# A minibinder against the Rho-binding antiterminator of Pseudoalteromonas

The surface that this binder covers on the Pseudoalteromonas Rho-binding antiterminator is mostly helical, with a border of β-strands. It offers a cluster of acidic side chains, a neighbouring hydrophobic patch and several accessible backbone groups.

Target sequence: MTYLPIKCGDYDQLELYCMRANKVTITLDTQTLVGVAKTLENIKGEGEFLVLQEPTNKIIKIRLDKIKTISLA

Starting binder, 93 residues: SWLRRIFERSNKRLVAEIIQVAFERGLDEKLKGAIERHVRRRAPPGMVERVRVEIDPRRRELIIFVRSRDPRSGEIRNHRVILRLEGNRLVVN

The target's helical stretch runs from Cys8 to Arg20. Its Asp12 and Glu15, with Glu48 from a strand, supply the negative charge, while Leu16 and Met19 form the hydrophobic patch. The binder lays its helices 2 and 3 across this surface, the first mainly through nonpolar side chains and the second mainly through basic ones.

All structures here are computed, and every binding outcome is judged from those models rather than measured. Each mutant is made from the running best, initially the starting binder, and compared with it.

## 1. R41K

Arg41, in binder helix 3, packs against the target's Tyr11 and forms salt bridges with its Glu15 and Glu48. The R41K mutant is predicted to be the weaker binder and is set aside.

The model cannot place it confidently on the target, so its contacts are unknown. Lysine keeps the charge, but its shorter reach and single amino group are probably less suited to spanning two carboxylates than the broad guanidinium of arginine.

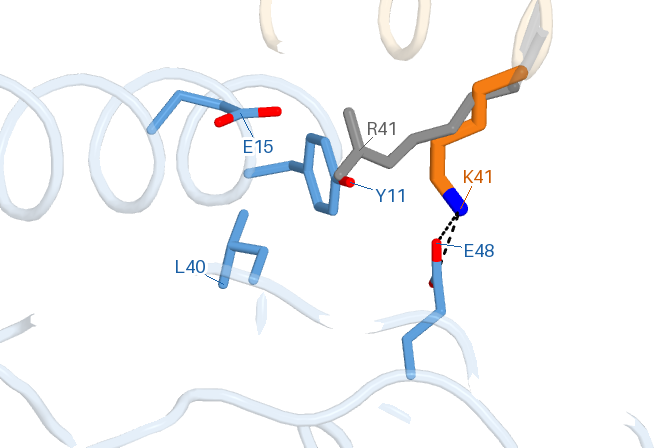
R41K with target Tyr11, Glu15, Leu40 and Glu48; the old side chain is gray, the new one orange and the target's residues blue. Only one of the repeated predictions is pictured each time, with dashes for its possible hydrogen bonds; the discussion ignores those that don't recur across predictions.

## 2. V15D

Here V15D is examined, at a position in binder helix 2 where valine only grazes the target's Asp12. Predicted binding is greatly diminished, and Val15 stays.

No reliable bound arrangement emerges. A carboxylate so near the target's Asp12 would probably be repelled, and aspartate is also a poor helix former. A residue that contributes little contact can still restrict what fits in its place.

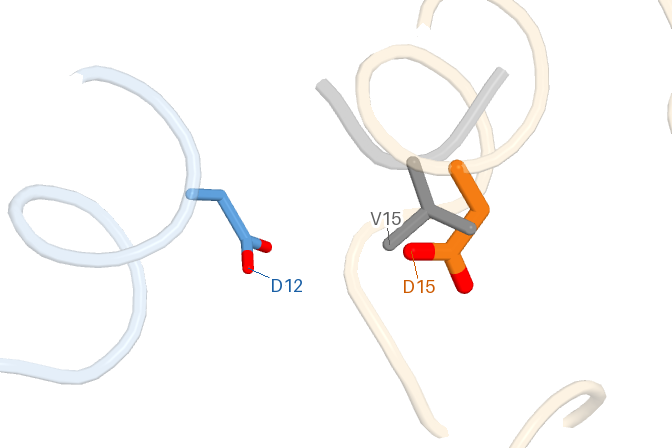
V15D beside target Asp12.

## 3. L14V

Leu14 of binder helix 2 rests against the target's Asp12. If L14V is made, binding is expected to be poorer, so leucine is retained.

The mutant's position on the target is uncertain. Valine is shorter than leucine and branches at the β-carbon, next to the backbone, which may both spoil the fit and make the helix less stable.

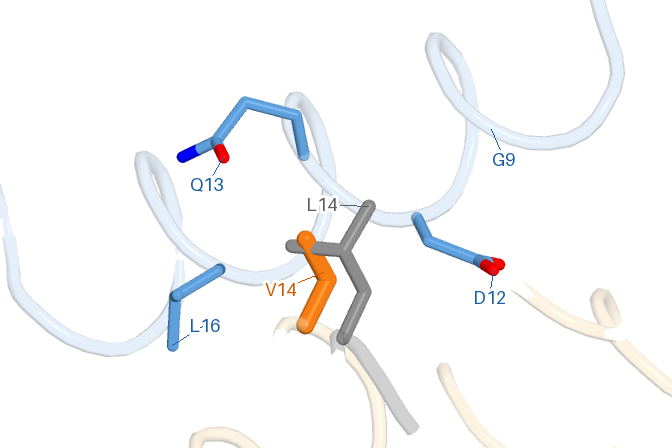
L14V with target Gly9, Asp12, Gln13 and Leu16.

## 4. I18V

Ile18, one turn further along binder helix 2, packs against the target's Asp12, Leu16 and Met19. Introduced into this binder, I18V is a predicted setback and is not adopted.

The model gives no dependable complex to inspect. Since both side chains are β-branched and differ by one carbon, the likely cause is a small loss of volume where the binder meets the hydrophobic patch.

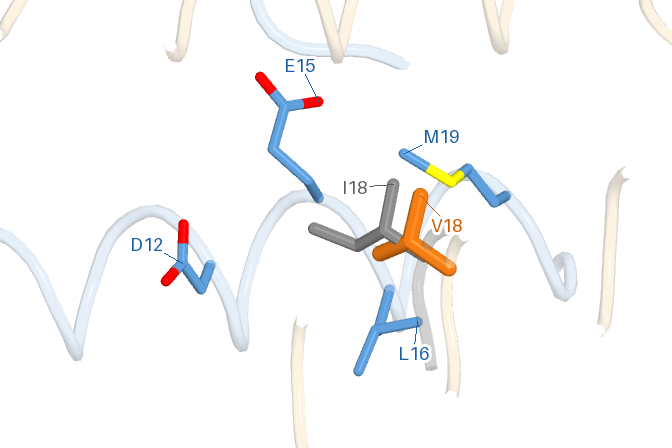
I18V with target Asp12, Glu15, Leu16 and Met19.

## 5. R37M

Arg37 in binder helix 3 pairs with the target's Glu15 and lies against its Leu40. After R37M, modelled binding is reduced, and the starting design remains the running best.

This mutant also fails to dock convincingly. Methionine could imitate the aliphatic stem of arginine but cannot form a salt bridge, which suggests that the charge matters here.

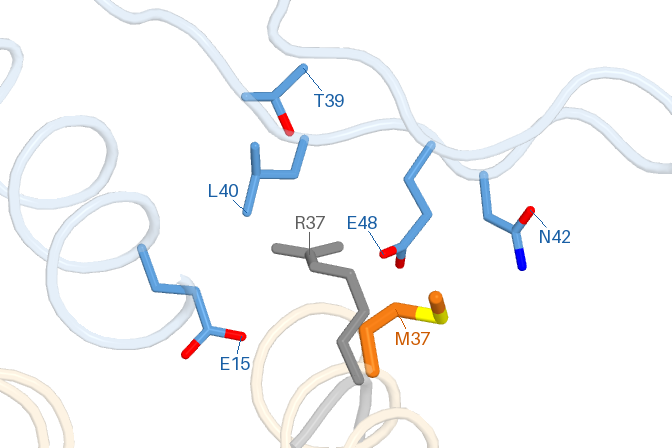
R37M with target Glu15, Thr39, Leu40, Asn42 and Glu48.

## 6. L31W

Leu31 of binder helix 3 packs against the target's Met19. The L31W mutant is predicted to be the stronger binder and becomes the running best.

Yet Trp31 only brushes Met19. The large indole ring might alter how the binder's helices settle together, but its contacts with the target do not explain the gain.

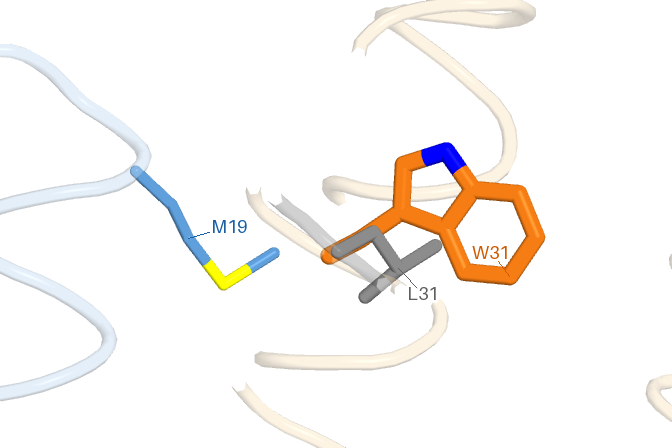
L31W beside target Met19.

## 7. R50E

Here R50E reverses a charge in binder strand 1, where Arg50 has no lasting contact with the target. Computed binding is essentially unaffected, and the substitution is not kept.

Glu50 likewise stays clear of the target, although the binder's Trp31 now packs against Met19. This position probably lies too far from the acidic cluster for its charge to matter much.

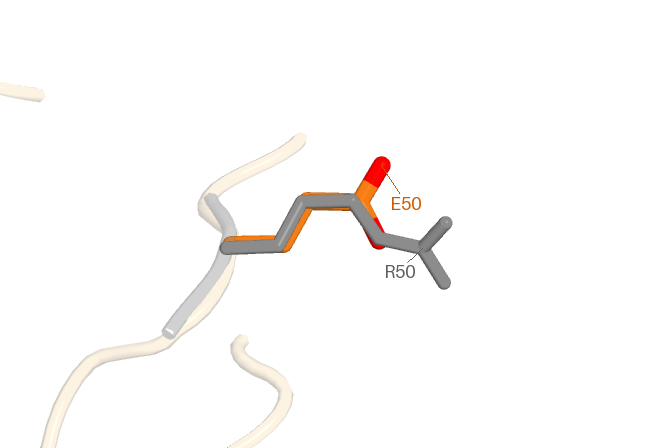
R50E, with no target residue near enough to be drawn.

## 8. L14I

In the running best, the binder's Leu14 packs against both Gly9 and Asp12 of the target. If L14I is made, predicted binding is far poorer, and Leu14 again stays.

Ile14 keeps the Asp12 contact but loses Gly9. The binder's Ile18 also loses its packing on Asp12, while Trp31 gains packing on Met19. Because isoleucine and leucine are isomers, size is an unlikely cause. Both replacements tried here are β-branched, so the site appears to prefer the shape of leucine, which branches further from the backbone.

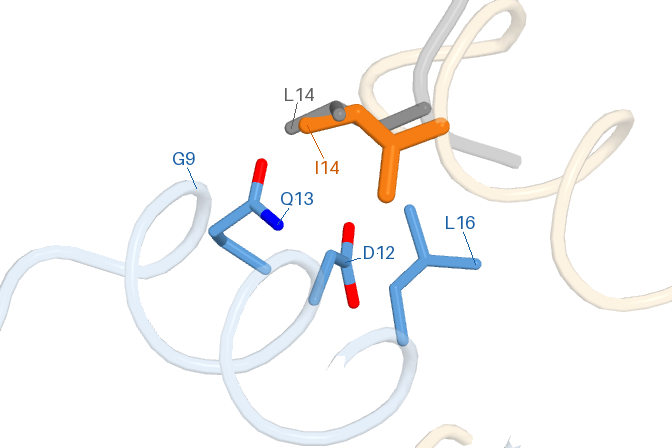
L14I with target Gly9, Asp12, Gln13 and Leu16.

## 9. L27K

Leu27 sits in the loop between binder helices 2 and 3 and makes no persistent contact with the target. In this setting, L27K is a predicted improvement and joins Trp31 in the running best.

Lys27 makes no persistent contact either, so the interface offers no direct explanation. A polar side chain may suit the loop better, or the added positive charge may help at a distance.

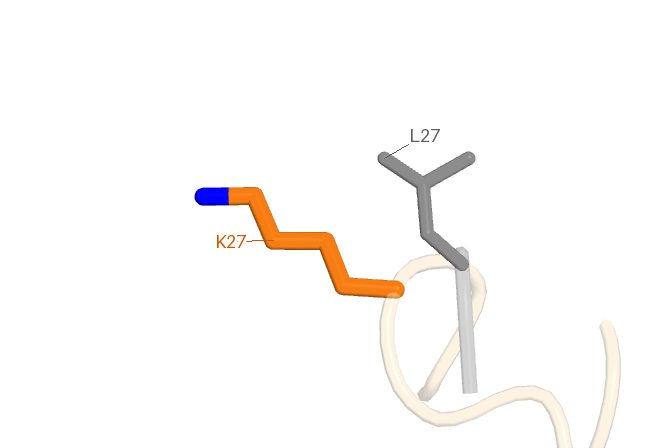
L27K, with no target residue within drawing range.

## 10. V39I

Val39 belongs to binder helix 3 but does not steadily touch the target. With V39I, computed binding is reduced, and the substitution is dropped.

Ile39 does not engage the target either, leaving the loss unexplained by contacts. The extra carbon could disturb packing within the binder and shift the helix that carries the interface arginines.

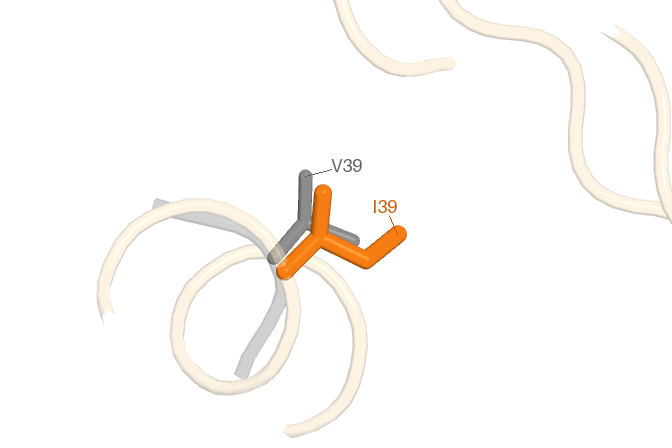
V39I, with no target residue close enough to appear.

## 11. V21T

Val21 in binder helix 2 packs against the target's Met19 and Arg20. The V21T mutant is predicted to bind more strongly and becomes the running best, carrying Thr21, Lys27 and Trp31.

Thr21 preserves the packing on Met19 and hydrogen-bonds to Arg20. Threonine has nearly the shape of valine, with a hydroxyl in place of one methyl group. That mixed character plausibly suits the boundary between a nonpolar residue and a charged one.

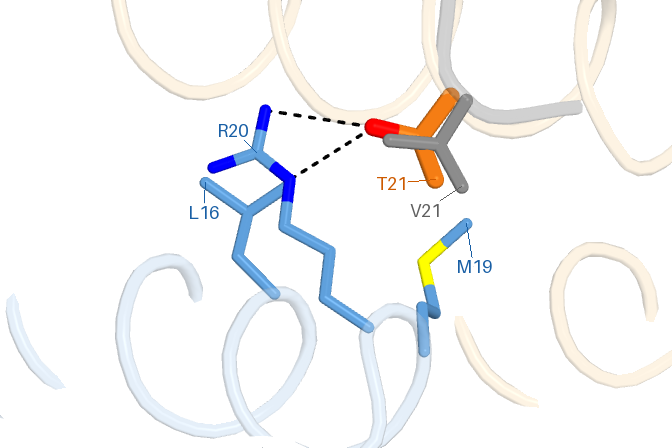
V21T with target Leu16, Met19 and Arg20.

## 12. E17Q

Here E17Q is examined in binder helix 2, where Glu17 packs on the target's Leu16 and forms a salt bridge with its Arg20. Predicted binding is about the same, so Glu17 remains.

Gln17 retains the packing but loses the salt bridge. That ion pair evidently adds little, perhaps because water competes effectively for both charges.

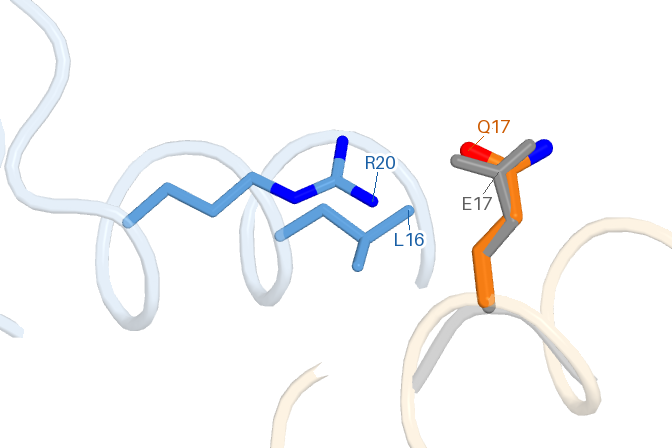
E17Q with target Leu16 and Arg20.

## 13. W31L

The binder's Trp31 lies only lightly against the target's Met19. If W31L restores the original leucine, binding is expected to be better, and this mutant takes over as the running best.

Leu31 also touches Met19 only lightly, but contacts shift elsewhere. The binder's Ile18 exchanges Met19 for Glu15, Ala22 gains Met19, and Ala34 loses Glu15. Its Thr21 now packs on Arg20 instead of hydrogen-bonding to it, so that bond seems dispensable.

Tryptophan was favored in the starting design, whereas leucine is favored alongside Thr21 and Lys27. The preference at position 31 thus appears to depend on its surroundings, possibly through how the helices seat on the target.

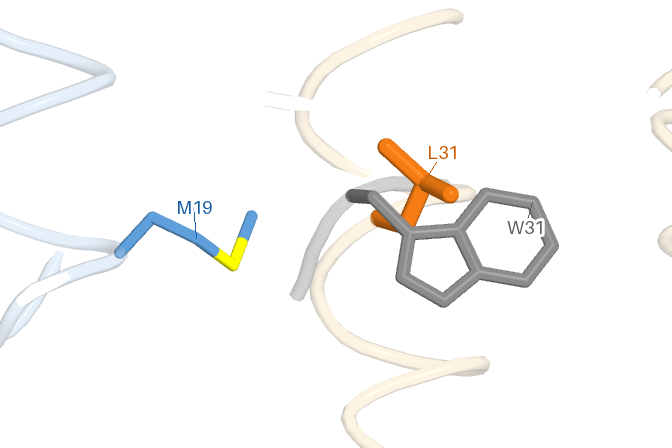
W31L beside target Met19.

## 14. R25E

Arg25 of binder helix 2 packs against the target's Arg20 and hydrogen-bonds to that residue's backbone. Introduced here, R25E is predicted to be neutral and is not carried forward.

Glu25 gives up both interactions and only skims the target's Met19. Meanwhile the binder's Lys27 packs on Met19 and hydrogen-bonds to its backbone, which may make up the difference.

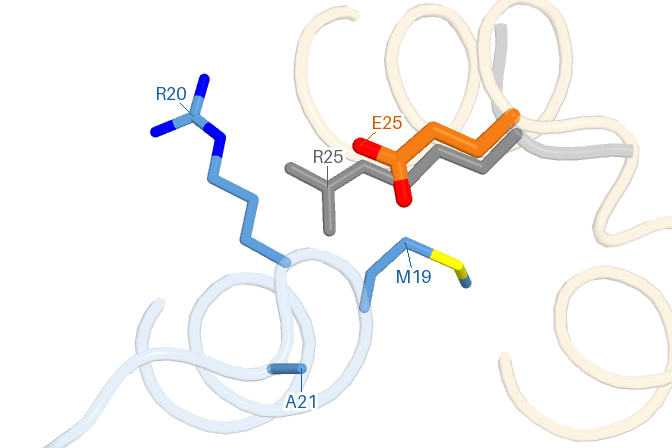
R25E with target Met19, Arg20 and Ala21.

## 15. K27R

In the running best, the binder's loop residue Lys27 makes marginal contact with the target's Met19. After K27R, modelled binding is effectively unchanged, and lysine stays.

Arg27 packs against Met19 and hydrogen-bonds to its backbone, but these additions bring no evident benefit. Ordering a long, flexible side chain may cost about as much as the contacts return.

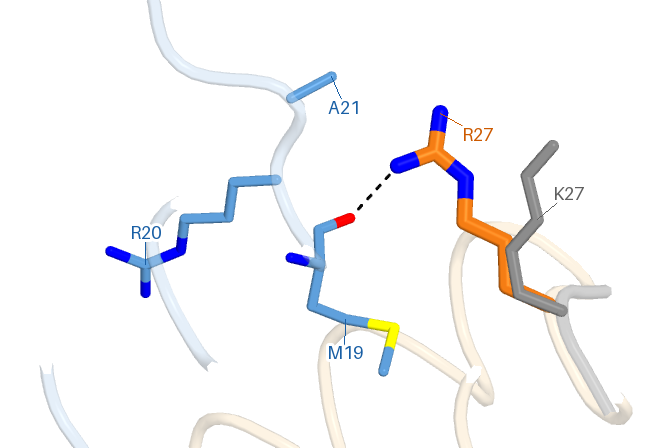
K27R with target Met19, Arg20 and Ala21.

## 16. R42H

Arg42 in binder helix 3 packs on the target's Cys8, hydrogen-bonds to its backbone and forms a salt bridge with Asp12. The R42H mutant is predicted to be neither stronger nor weaker, and Arg42 is kept.

His42 retains only the packing on Cys8. The two polar interactions therefore seem less important than their appearance suggests, perhaps because the binder's His38 also engages Asp12.

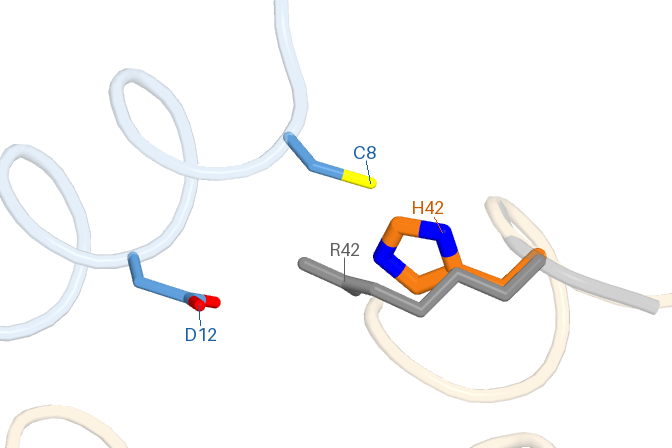
R42H with target Cys8 and Asp12.

## 17. R25S

Here R25S shortens the binder's Arg25, which meets the target's Arg20 through packing and a backbone hydrogen bond. Computed binding is largely unaffected, and the running best stands.

Ser25 has no consistent target contact, and the binder's Lys27 again packs on Met19 and bonds to its backbone. With glutamate and serine both tolerated, position 25 appears permissive, at least while Lys27 is available to compensate.

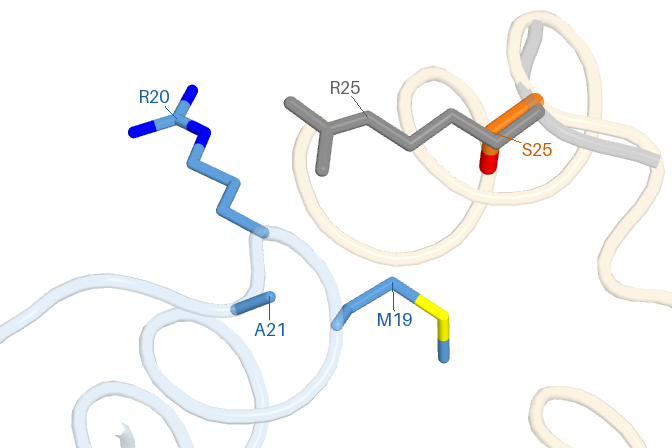
R25S with target Met19, Arg20 and Ala21.

## The resulting design

The overall best is the design from mutant 13, which differs from the start by V21T+L27K. It is predicted to bind far better than the starting binder, and its interface is modelled with confidence.

Final sequence: SWLRRIFERSNKRLVAEIIQTAFERGKDEKLKGAIERHVRRRAPPGMVERVRVEIDPRRRELIIFVRSRDPRSGEIRNHRVILRLEGNRLVVN

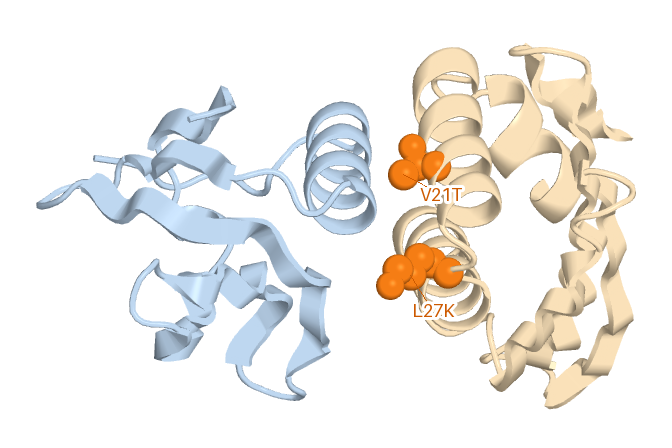
The whole final complex, with the target pale blue, the binder pale orange and the side chains that differ from the start as orange spheres.

## What this target wants from a binder

The predictions favor closely fitted aliphatic side chains on binder helix 2: leucine at 14 against the target's Asp12, and isoleucine at 18 against Asp12, Glu15 and Leu16. Threonine is preferred to valine at 21, beside the target's Met19 and Arg20.

On binder helix 3, they favor arginine at 37 and 41, facing the target's Glu15 and, for Arg41, also Glu48 and Tyr11. The binder's His38 hydrogen-bonds to Asp12, Lys30 to the backbone of Cys18 and Lys38, and Ala22 packs on Met19, though none of the three was varied.

Either lysine or arginine suits loop position 27, and leucine suits position 31 once Thr21 and Lys27 are present. Binder positions 17, 25, 42 and 50 tolerate the replacements tried. The models argue against β-branching at 14, aspartate at 15, a smaller side chain at 18, loss of the charge at 37, extra bulk at 39 and lysine at 41.